Engineer: The target is chemokine (C-C motif) ligand 33, duplicate 3 precursor, from Cypriniformes: MRASSVFLLLGLTVLMAWTSEAQPAIPEPCCFNFIDFPIPANKVVSAVRTVSRCAVKGIVVTTPRTQFCVKPDEDWIKPIMEKQQ

The starting nanobody, numbered sequentially along its chain, is: ELQLVESGGGLVQAGGSLTVSCAASGRTFSSYYMGWSRQAPGKERELVAGITTSGRTVYADSVKGRFTISRDNAKNTLYLQMNSLKPEDTAMYYCAAWRDSRGGVVLVNGDAYWGQGTQVTVSG

Co-folded model of the target and the binder:
């Protein structure tokens, strides 16, 4: 505790810890196009609304194989979103 | 490999118009989804317009009706026509390209090609 605390407060490691780990480059999904078919609920790993930095609102549905963009007003997605939230 | 270079930025009066362009060099421009993002000082970068390989377009609500994205696959060029410009449109505008994949999903901070940006400043 004592030696490691002093080391963290004095060294270049404090600068490196603040710069690299505080700002992860997380890929953020956005939607350019939407599917027109339903995905079976048992294939949905996750369903997450797009963030405001995306141009349009959508739901990104993750399956074991790939991701799909779904319009938020589709009837089949609503029960899936209710379970996820 | 795809390289992107933006041009056409500048200073313009509020209410004015400006077209920015993005010249692509490399392979298969036509197989990429393309888009324009912008970043104002102190704000996060946002995607304002996108266009698919088939020409379908998406626009952020803040620019819809004022901005038009288009692509010319023969010239490997992406365009953004900006009309009725407002001071809040002031930003660095970045051209981006993503591979056409995955059910219409793009990973904005992920696997993409980006240009260096062109500054658009709207005064008045």
């Amino acid at each position: 505790m004592r030696a490691s605390s002093v080391f963290l407060l004095l060294g270049l490691t404090v600068l490196m810890a603040w710069t690299s780990e505080a700002q992860p480059a997380i890929p953020e999904p956005c939607c350019f196009n939407f599917i027109d078919f339903p995905i079976p609920a048992n294939k949905v790993v996750s369903a997450v609304r797009t963030v405001s930095r995306c141009a349009v609102k959508g739901i990104v549905v993750t399956t074991p194989r790939t991701q799909f963009c779904v319009k938020p007003d589709e009837d089949w997605i609503k029960p899936i979103m209710e379970k996820q939230q | 490999e795809l390289q992107l270079v933006e041009s056409g930025g500048g200073l313009v009066q509020a209410g004015g118009s400006l077209t920015v362009s993005c010249a692509a060099s490399g392979r298969t421009f036509s197989s990429y989804y393309m888009g324009w993002s912008r970043q104002a000082p102190g704000k996060e970068r946002e995607l304002v317009a996108g266009i698919t390989t088939s020409g379908r377009t998406v626009y952020a609500d803040s620019v819809k009706g004022r901005f038009t994205i288009s692509r010319d696959n023969a010239k490997n060029t992406l365009y953004l026509q900006m009309n009725s410009l407002k001071p809040e449109d002031t930003a660095m505008y970045y051209c981006a390209a993503w591979r056409d994949s995955r059910g219409g999903v793009v990973l904005v901070n992920g696997d993409a090609y980006w240009g260096q940006g062109t500054q658009v400043t709207v005064s008045g």

Analyst: All structures and binding outcomes here are computed predictions, with no measurements behind them.

Engineer: What happens with tryptophan in place of Gly104 and phenylalanine in place of Val105, in the binder's CDR3?

Analyst: Gly104 makes a backbone hydrogen bond with the target's Phe32, and Val105 rests against target Pro29, Gln67, Phe68 and Cys69. Predicted affinity falls. The variant has no reliable placement, so crowding is only a guess, and neither mutation can be blamed individually.

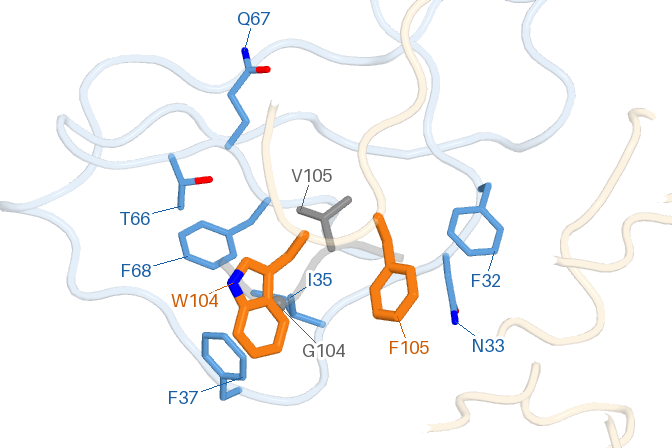
Tryptophan in place of Gly104 and phenylalanine in place of Val105, with old side chains gray, new ones orange and target residues, including Phe32, Gln67 and Phe68, blue. These views use one predicted model apiece and draw its polar contacts as dashes; the text counts only contacts that most of the models share.

Engineer: And glutamate in place of Gly50 with arginine in place of Thr52, in CDR2?

Analyst: Thr52 lies against the target's Phe32, which Gly50 only grazes. Predicted binding is weaker, and the binding geometry is uncertain. Two long, charged side chains may be poor neighbors for an aromatic ring in a tight space.

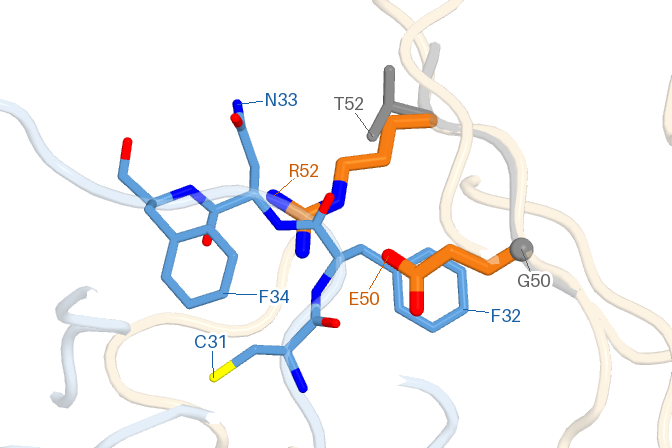
Glutamate in place of Gly50 and arginine in place of Thr52, overlaid on the earlier design's pose near target Phe32 and Asn33.

Engineer: What about serine in place of both Arg102 and Asn109, in CDR3?

Analyst: Arg102 has no consistent partner, while Asn109 skims the target's Ile26, Pro27 and Glu28. Predicted affinity is essentially unchanged, so the starting design remains the incumbent. Ser109 hydrogen-bonds to the backbone of target Ile26, and Ser102 brushes target Thr66. The new bond may do little more than replace one with water.

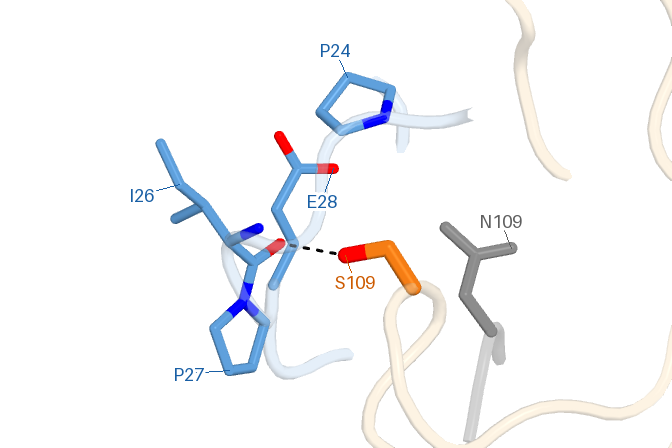
Serine in place of Asn109, beside target Ile26, Pro27 and Glu28.

Engineer: How does lysine in place of Tyr59 fare with methionine in place of Val105?

Analyst: Tyr59, in CDR2, lightly touches the target's Ala55 and Val56, and Val105 sits against target Pro29 and the Gln67 to Cys69 strand. This variant has weaker predicted binding and no dependable pose. Flexible methionine might fit that strand less neatly than compact valine, though lysine could also contribute.

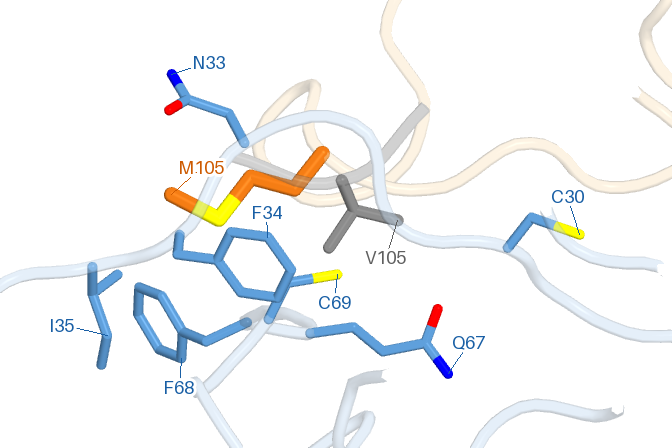
Methionine in place of Val105, near target Gln67, Phe68 and Cys69.

Engineer: Suppose CDR3 has alanine in place of Arg102 and serine in place of Val105.

Analyst: Of the two, only Val105 steadily contacts the target, at Pro29 and that same strand. Predicted affinity drops. The new contacts are unresolved, but a small polar serine plausibly gives up valine's hydrophobic packing.

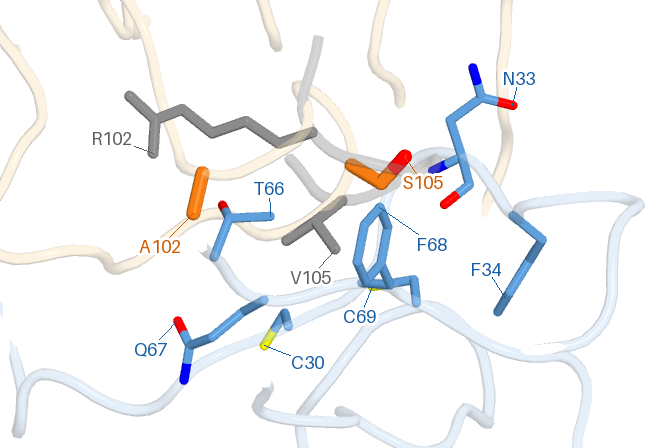
Alanine in place of Arg102 and serine in place of Val105, with target Thr66 through Cys69.

Engineer: What of valine in place of Trp98 and tyrosine in place of Val105?

Analyst: Trp98, also in CDR3, presses on the target's Phe32, while Val105 meets its Pro29 and Gln67 to Cys69. Binding is predicted to be weaker, with no trustworthy arrangement of the complex. Removing a large ring at one contact or introducing one at the other could each spoil the fit.

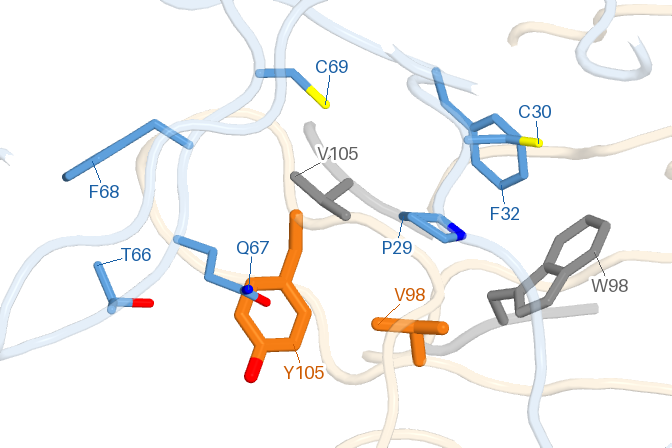
Valine in place of Trp98 and tyrosine in place of Val105, near target Pro29, Phe32 and Phe68.

Engineer: And glycine in place of Arg102 with lysine in place of Gly104?

Analyst: Arg102 lacks a regular contact, and Gly104 bonds through its backbone to the target's Phe32. Predicted affinity falls, and the variant cannot be placed with confidence. Glycine may loosen CDR3, or lysine may bring a charge against a largely nonpolar surface.

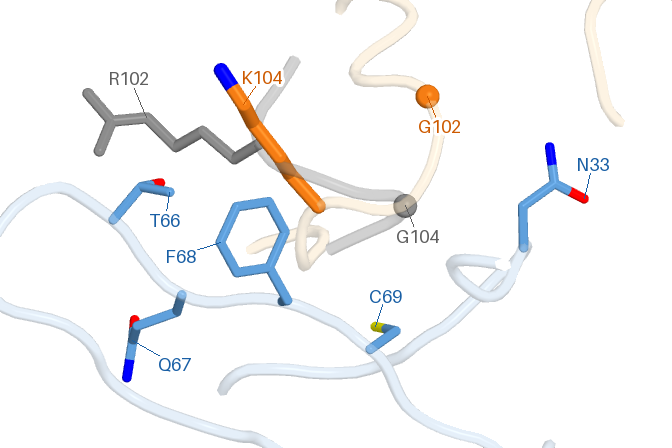
Glycine in place of Arg102 and lysine in place of Gly104, near target Asn33, Gln67 and Phe68.

Engineer: What comes of valine in place of Gly50 and tyrosine in place of Gly103?

Analyst: Gly50 just reaches the target's Phe32, and Gly103, in CDR3, shares a backbone hydrogen bond with target Cys69. Predicted binding weakens, leaving the starting design as the incumbent. No reliable contacts explain this, though either glycine may provide room or a backbone shape that larger residues cannot.

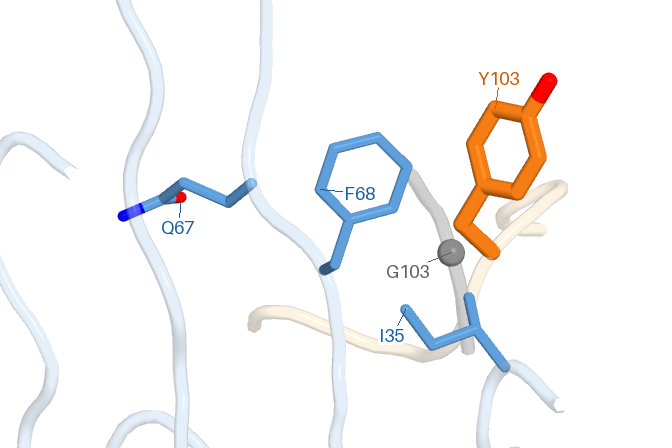
Tyrosine in place of Gly103, with target Ile35, Gln67 and Phe68.

Engineer: How about isoleucine in place of both Leu107 and Val108, in CDR3?

Analyst: Leu107 lies against the target's Pro27 and Pro29. Val108 touches target Cys30 and makes a backbone hydrogen bond with target Glu28. Predicted affinity rises sharply, and this variant becomes the incumbent.

Both isoleucines preserve those contacts, and Ile108 also packs against Glu28. The binder's Asn109 now engages target Pro27 and the Ile26 backbone, and its framework Leu47 reaches target Cys54. Binder Gly103 loses its bond to target Cys69, and binder Val106 its packing against target Cys30. Isoleucine is hydrophobic and favors an extended backbone, so it may suit a loop running alongside the target's chain, but the credit belongs to the pair.

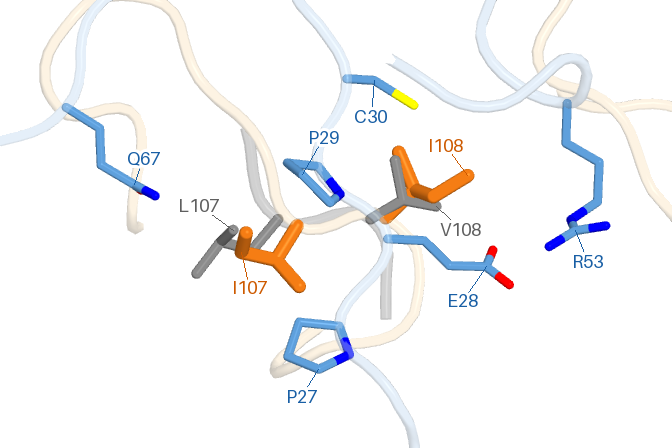
Isoleucine in place of Leu107 and Val108, along target Pro27 through Cys30.

Engineer: From there, what about isoleucine in place of Arg56 and glutamine in place of Ile107?

Analyst: Arg56, in CDR2, leans on the target's Asn33, and Ile107 spans target Pro27 and Pro29. Predicted binding is weaker. Ile56 only grazes target Phe32 and Asn33, and Gln107 retains just Pro29. The binder's Asn109 gains a hydrogen bond to target Glu28 but lets go of Ile26 and Pro27. Polar glutamine probably covers the proline rings poorly, though losing arginine may matter too.

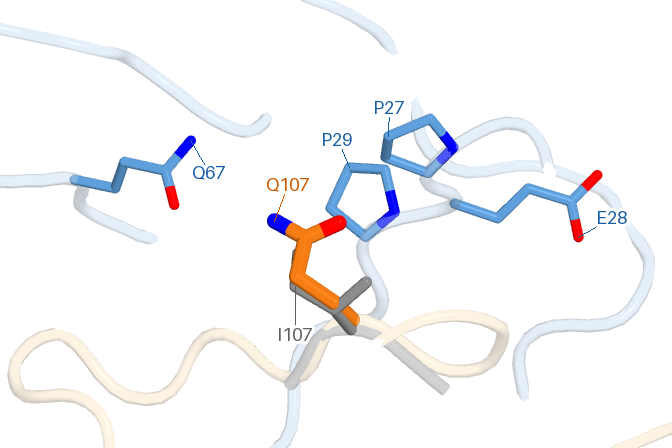
Glutamine in place of Ile107, beside target Pro27, Glu28 and Pro29.

Engineer: And arginine in place of Tyr59 with tryptophan in place of Gly104?

Analyst: Tyr59 skims the target's Ala55 and Val56, while Gly104 offers only its backbone bond to target Phe32. Predicted binding is stronger, and both mutations join the incumbent.

Trp104 keeps that bond and spreads across target Asn33, Phe34, Ile35, Phe68 and Cys69, while Arg59 stays peripheral. Binder Ile108 gains target Arg53, and binder Val105 loses target Val60 and Cys69. Covering a mostly hydrophobic patch is the likely benefit, although tryptophan is not tested alone. Its earlier setback may reflect the accompanying phenylalanine at 105 or the different loop background.

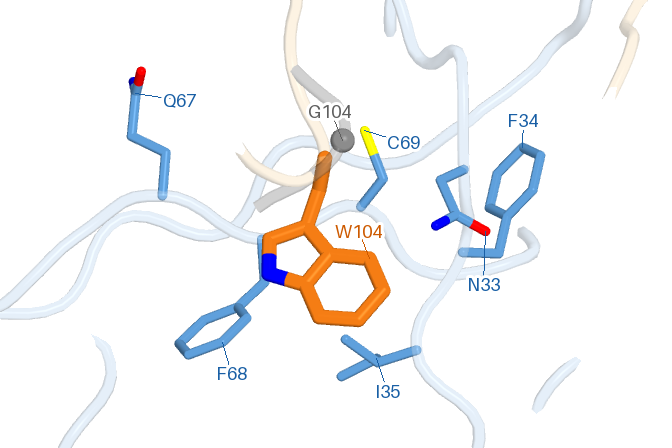
Tryptophan in place of Gly104, with target Asn33, Phe34, Ile35, Phe68 and Cys69.

Engineer: What happens with glycine in place of both Trp104 and Val106?

Analyst: Trp104 covers that patch, and Val106 rests on the target's Phe32 while bonding to the backbone of target Cys30. Predicted affinity falls steeply. Both glycines keep their backbone bonds, and binder Gly103 regains its bond to target Cys69, but the packing of both side chains disappears. Backbone pairing apparently cannot make up for it, and the loop may also be floppier.

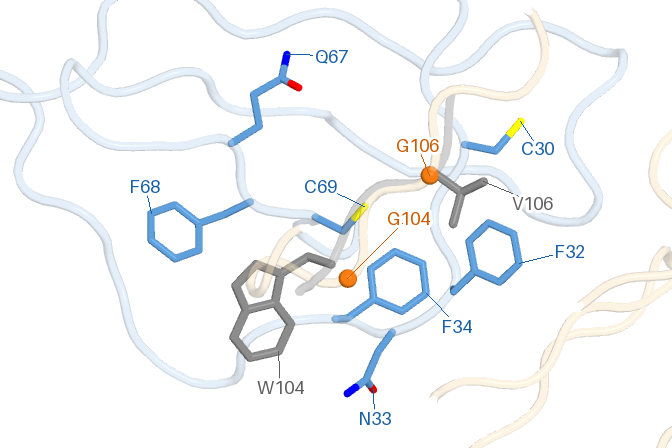
Glycine in place of Trp104 and Val106, near target Cys30, Phe32 and Phe34.

Engineer: What about phenylalanine in place of Val58 and serine in place of Trp104?

Analyst: Val58, in CDR2, contacts the target's Phe32 and Val56, and Trp104 lies over target Asn33 to Ile35, Phe68 and Cys69. The result is much weaker predicted binding. Phe58 adds target Ala55, while Ser104 touches target Phe32 and Asn33 and hydrogen-bonds to both. The rest of the patch loses its tryptophan cover, which probably outweighs those gains.

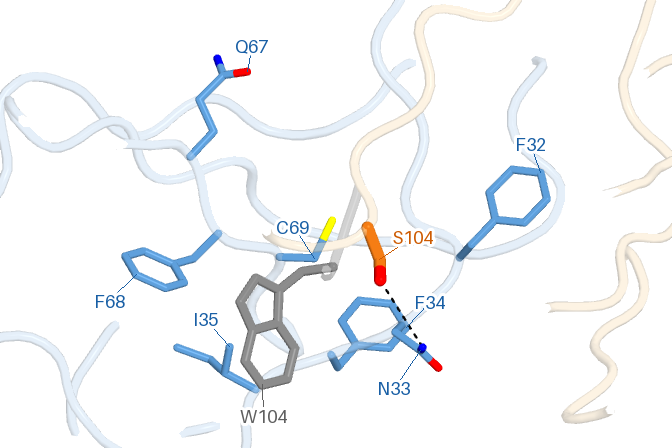
Serine in place of Trp104, with target Phe32 through Ile35.

Engineer: Suppose we have leucine in place of both Gly50 and Ile108.

Analyst: Gly50 sits at the edge of the target's Phe32, and Ile108 contacts target Glu28, Cys30 and Arg53. Predicted affinity drops substantially. Leu108 keeps the same partners. Leu50 now presses on Phe32, but the binder's Leu47 and Trp98 both lose that ring, and its Val105 loses target Gln67. This suggests that filling the space at 50 displaces useful neighbors, though an effect at 108 cannot be excluded.

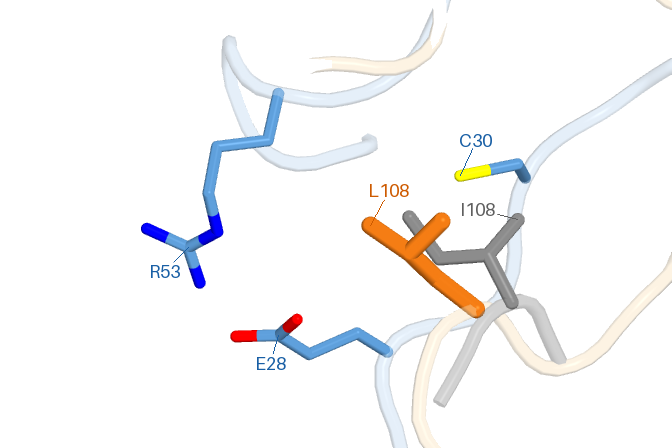
Leucine in place of Ile108, beside target Glu28, Cys30 and Arg53.

Engineer: How does tyrosine in place of the binder's Met34 do with histidine in place of Trp104?

Analyst: Met34, in CDR1, hardly reaches the target's Phe32, whereas Trp104 spans the patch around target Ile35 and Phe68. Predicted binding weakens. Tyr34 remains marginal, and His104 keeps the backbone bond but packs only against target Asn33. Its smaller, more polar ring seems unable to stand in for tryptophan.

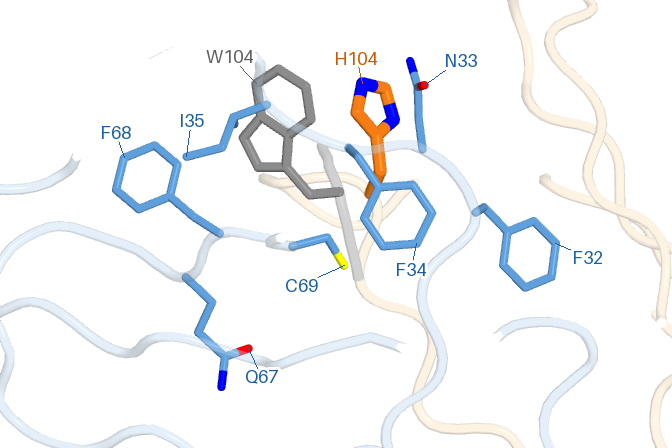
Histidine in place of Trp104, near target Asn33, Ile35 and Phe68.

Engineer: And glycine in place of Val58 with phenylalanine in place of Arg59?

Analyst: Val58 bridges the target's Phe32 and Val56, while Arg59 brushes target Ala55 and Val56. Predicted affinity is far lower, and no convincing pose emerges. Losing valine's hydrophobic contact is a plausible cause, but the two CDR2 mutations cannot be separated.

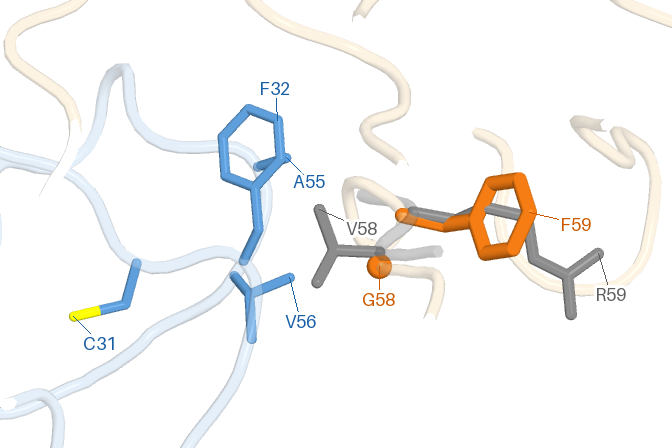
Glycine in place of Val58 and phenylalanine in place of Arg59, with target Phe32, Ala55 and Val56.

Engineer: What of leucine in place of Trp104 and lysine in place of Ile107?

Analyst: Trp104 covers the target's patch around Ile35 and Phe68, and Ile107 its Pro27 and Pro29. Predicted binding is much weaker. Leu104 retains only target Cys69 and loses the backbone bond, while Lys107 merely grazes target Glu28. The binder's Asn109 also loses its hold on Glu28. Leucine may lack the necessary breadth, and charged lysine probably suits the prolines poorly.

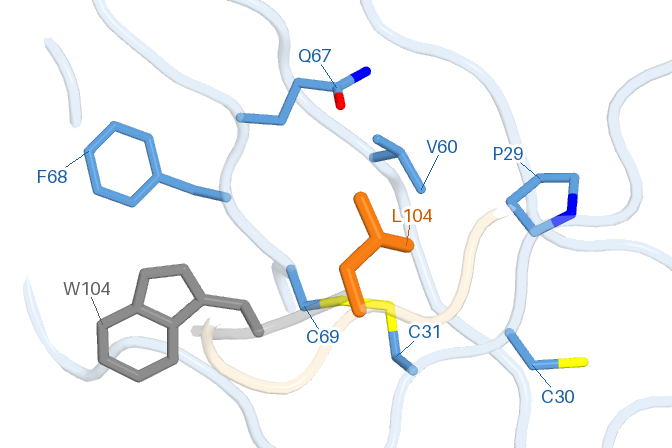
Leucine in place of Trp104, near target Val60, Phe68 and Cys69.

Engineer: What about tryptophan in place of Ile51 and valine in place of Trp104?

Analyst: Ile51, in CDR2, has only a glancing contact with the target's Phe32. Trp104 bonds to that residue's backbone and covers the adjoining patch. Predicted affinity falls a long way, with the binding geometry unresolved. Valine is probably too small for the patch, and tryptophan at 51 might disturb the nanobody's own packing.

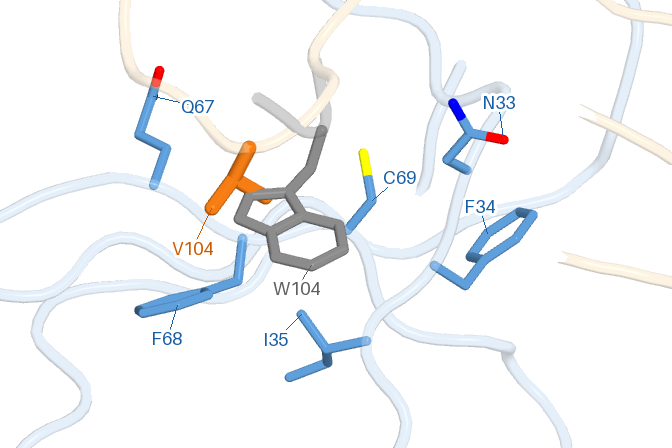
Valine in place of Trp104, with target Phe34, Ile35 and Phe68.

Engineer: Which design is best overall?

Analyst: The incumbent carries arginine in place of Tyr59, tryptophan in place of Gly104, and isoleucine in place of both Leu107 and Val108. Its predicted binding is much stronger than the starting design's, and its interface is modelled with confidence. Its sequence is: ELQLVESGGGLVQAGGSLTVSCAASGRTFSSYYMGWSRQAPGKERELVAGITTSGRTVRADSVKGRFTISRDNAKNTLYLQMNSLKPEDTAMYYCAAWRDSRGWVVIINGDAYWGQGTQVTVSG

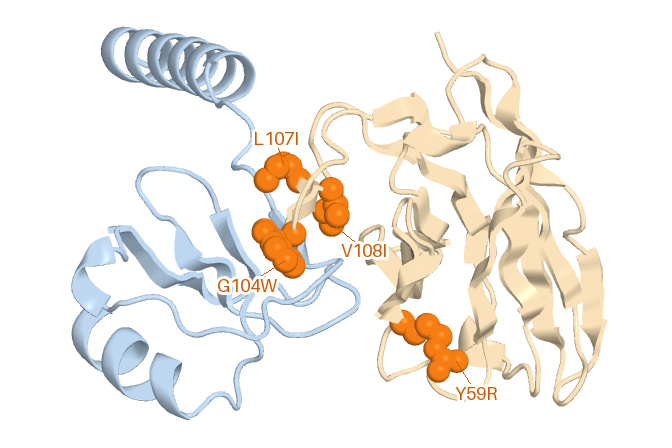
The whole final complex, with the target pale blue, the binder pale orange and side chains that differ from the start as orange spheres.

Engineer: What does this target want from a binder?

Analyst: The predictions favor a CDR3 that pairs its backbone with the target's Glu28, Cys30 and Phe32 and adds well-fitted hydrophobic side chains. That means broad tryptophan at 104 for the patch around target Phe34, Ile35 and Phe68, compact valines at 105 and 106, and isoleucines at 107 and 108 along target Pro27 to Cys30.

They also favor surrounding the target's Phe32 with binder Tyr33, Leu47, Thr52, Val58, Trp98 and Val106, with Gly50 apparently leaving room. Polar contacts complete the interface: binder Glu44 forms a salt bridge with target Arg53, binder Arg56 hydrogen-bonds to target Asn33, and binder Asn109 bonds to the target backbone at Ile26 and Glu28.

Because the mutations come in pairs, lessons about single positions are inferences. With that caution, the predictions argue against shrinking the binder's Trp104, replacing Val105, enlarging Gly50, stripping the side chains from 58 or 106, and putting polar or charged residues at 107.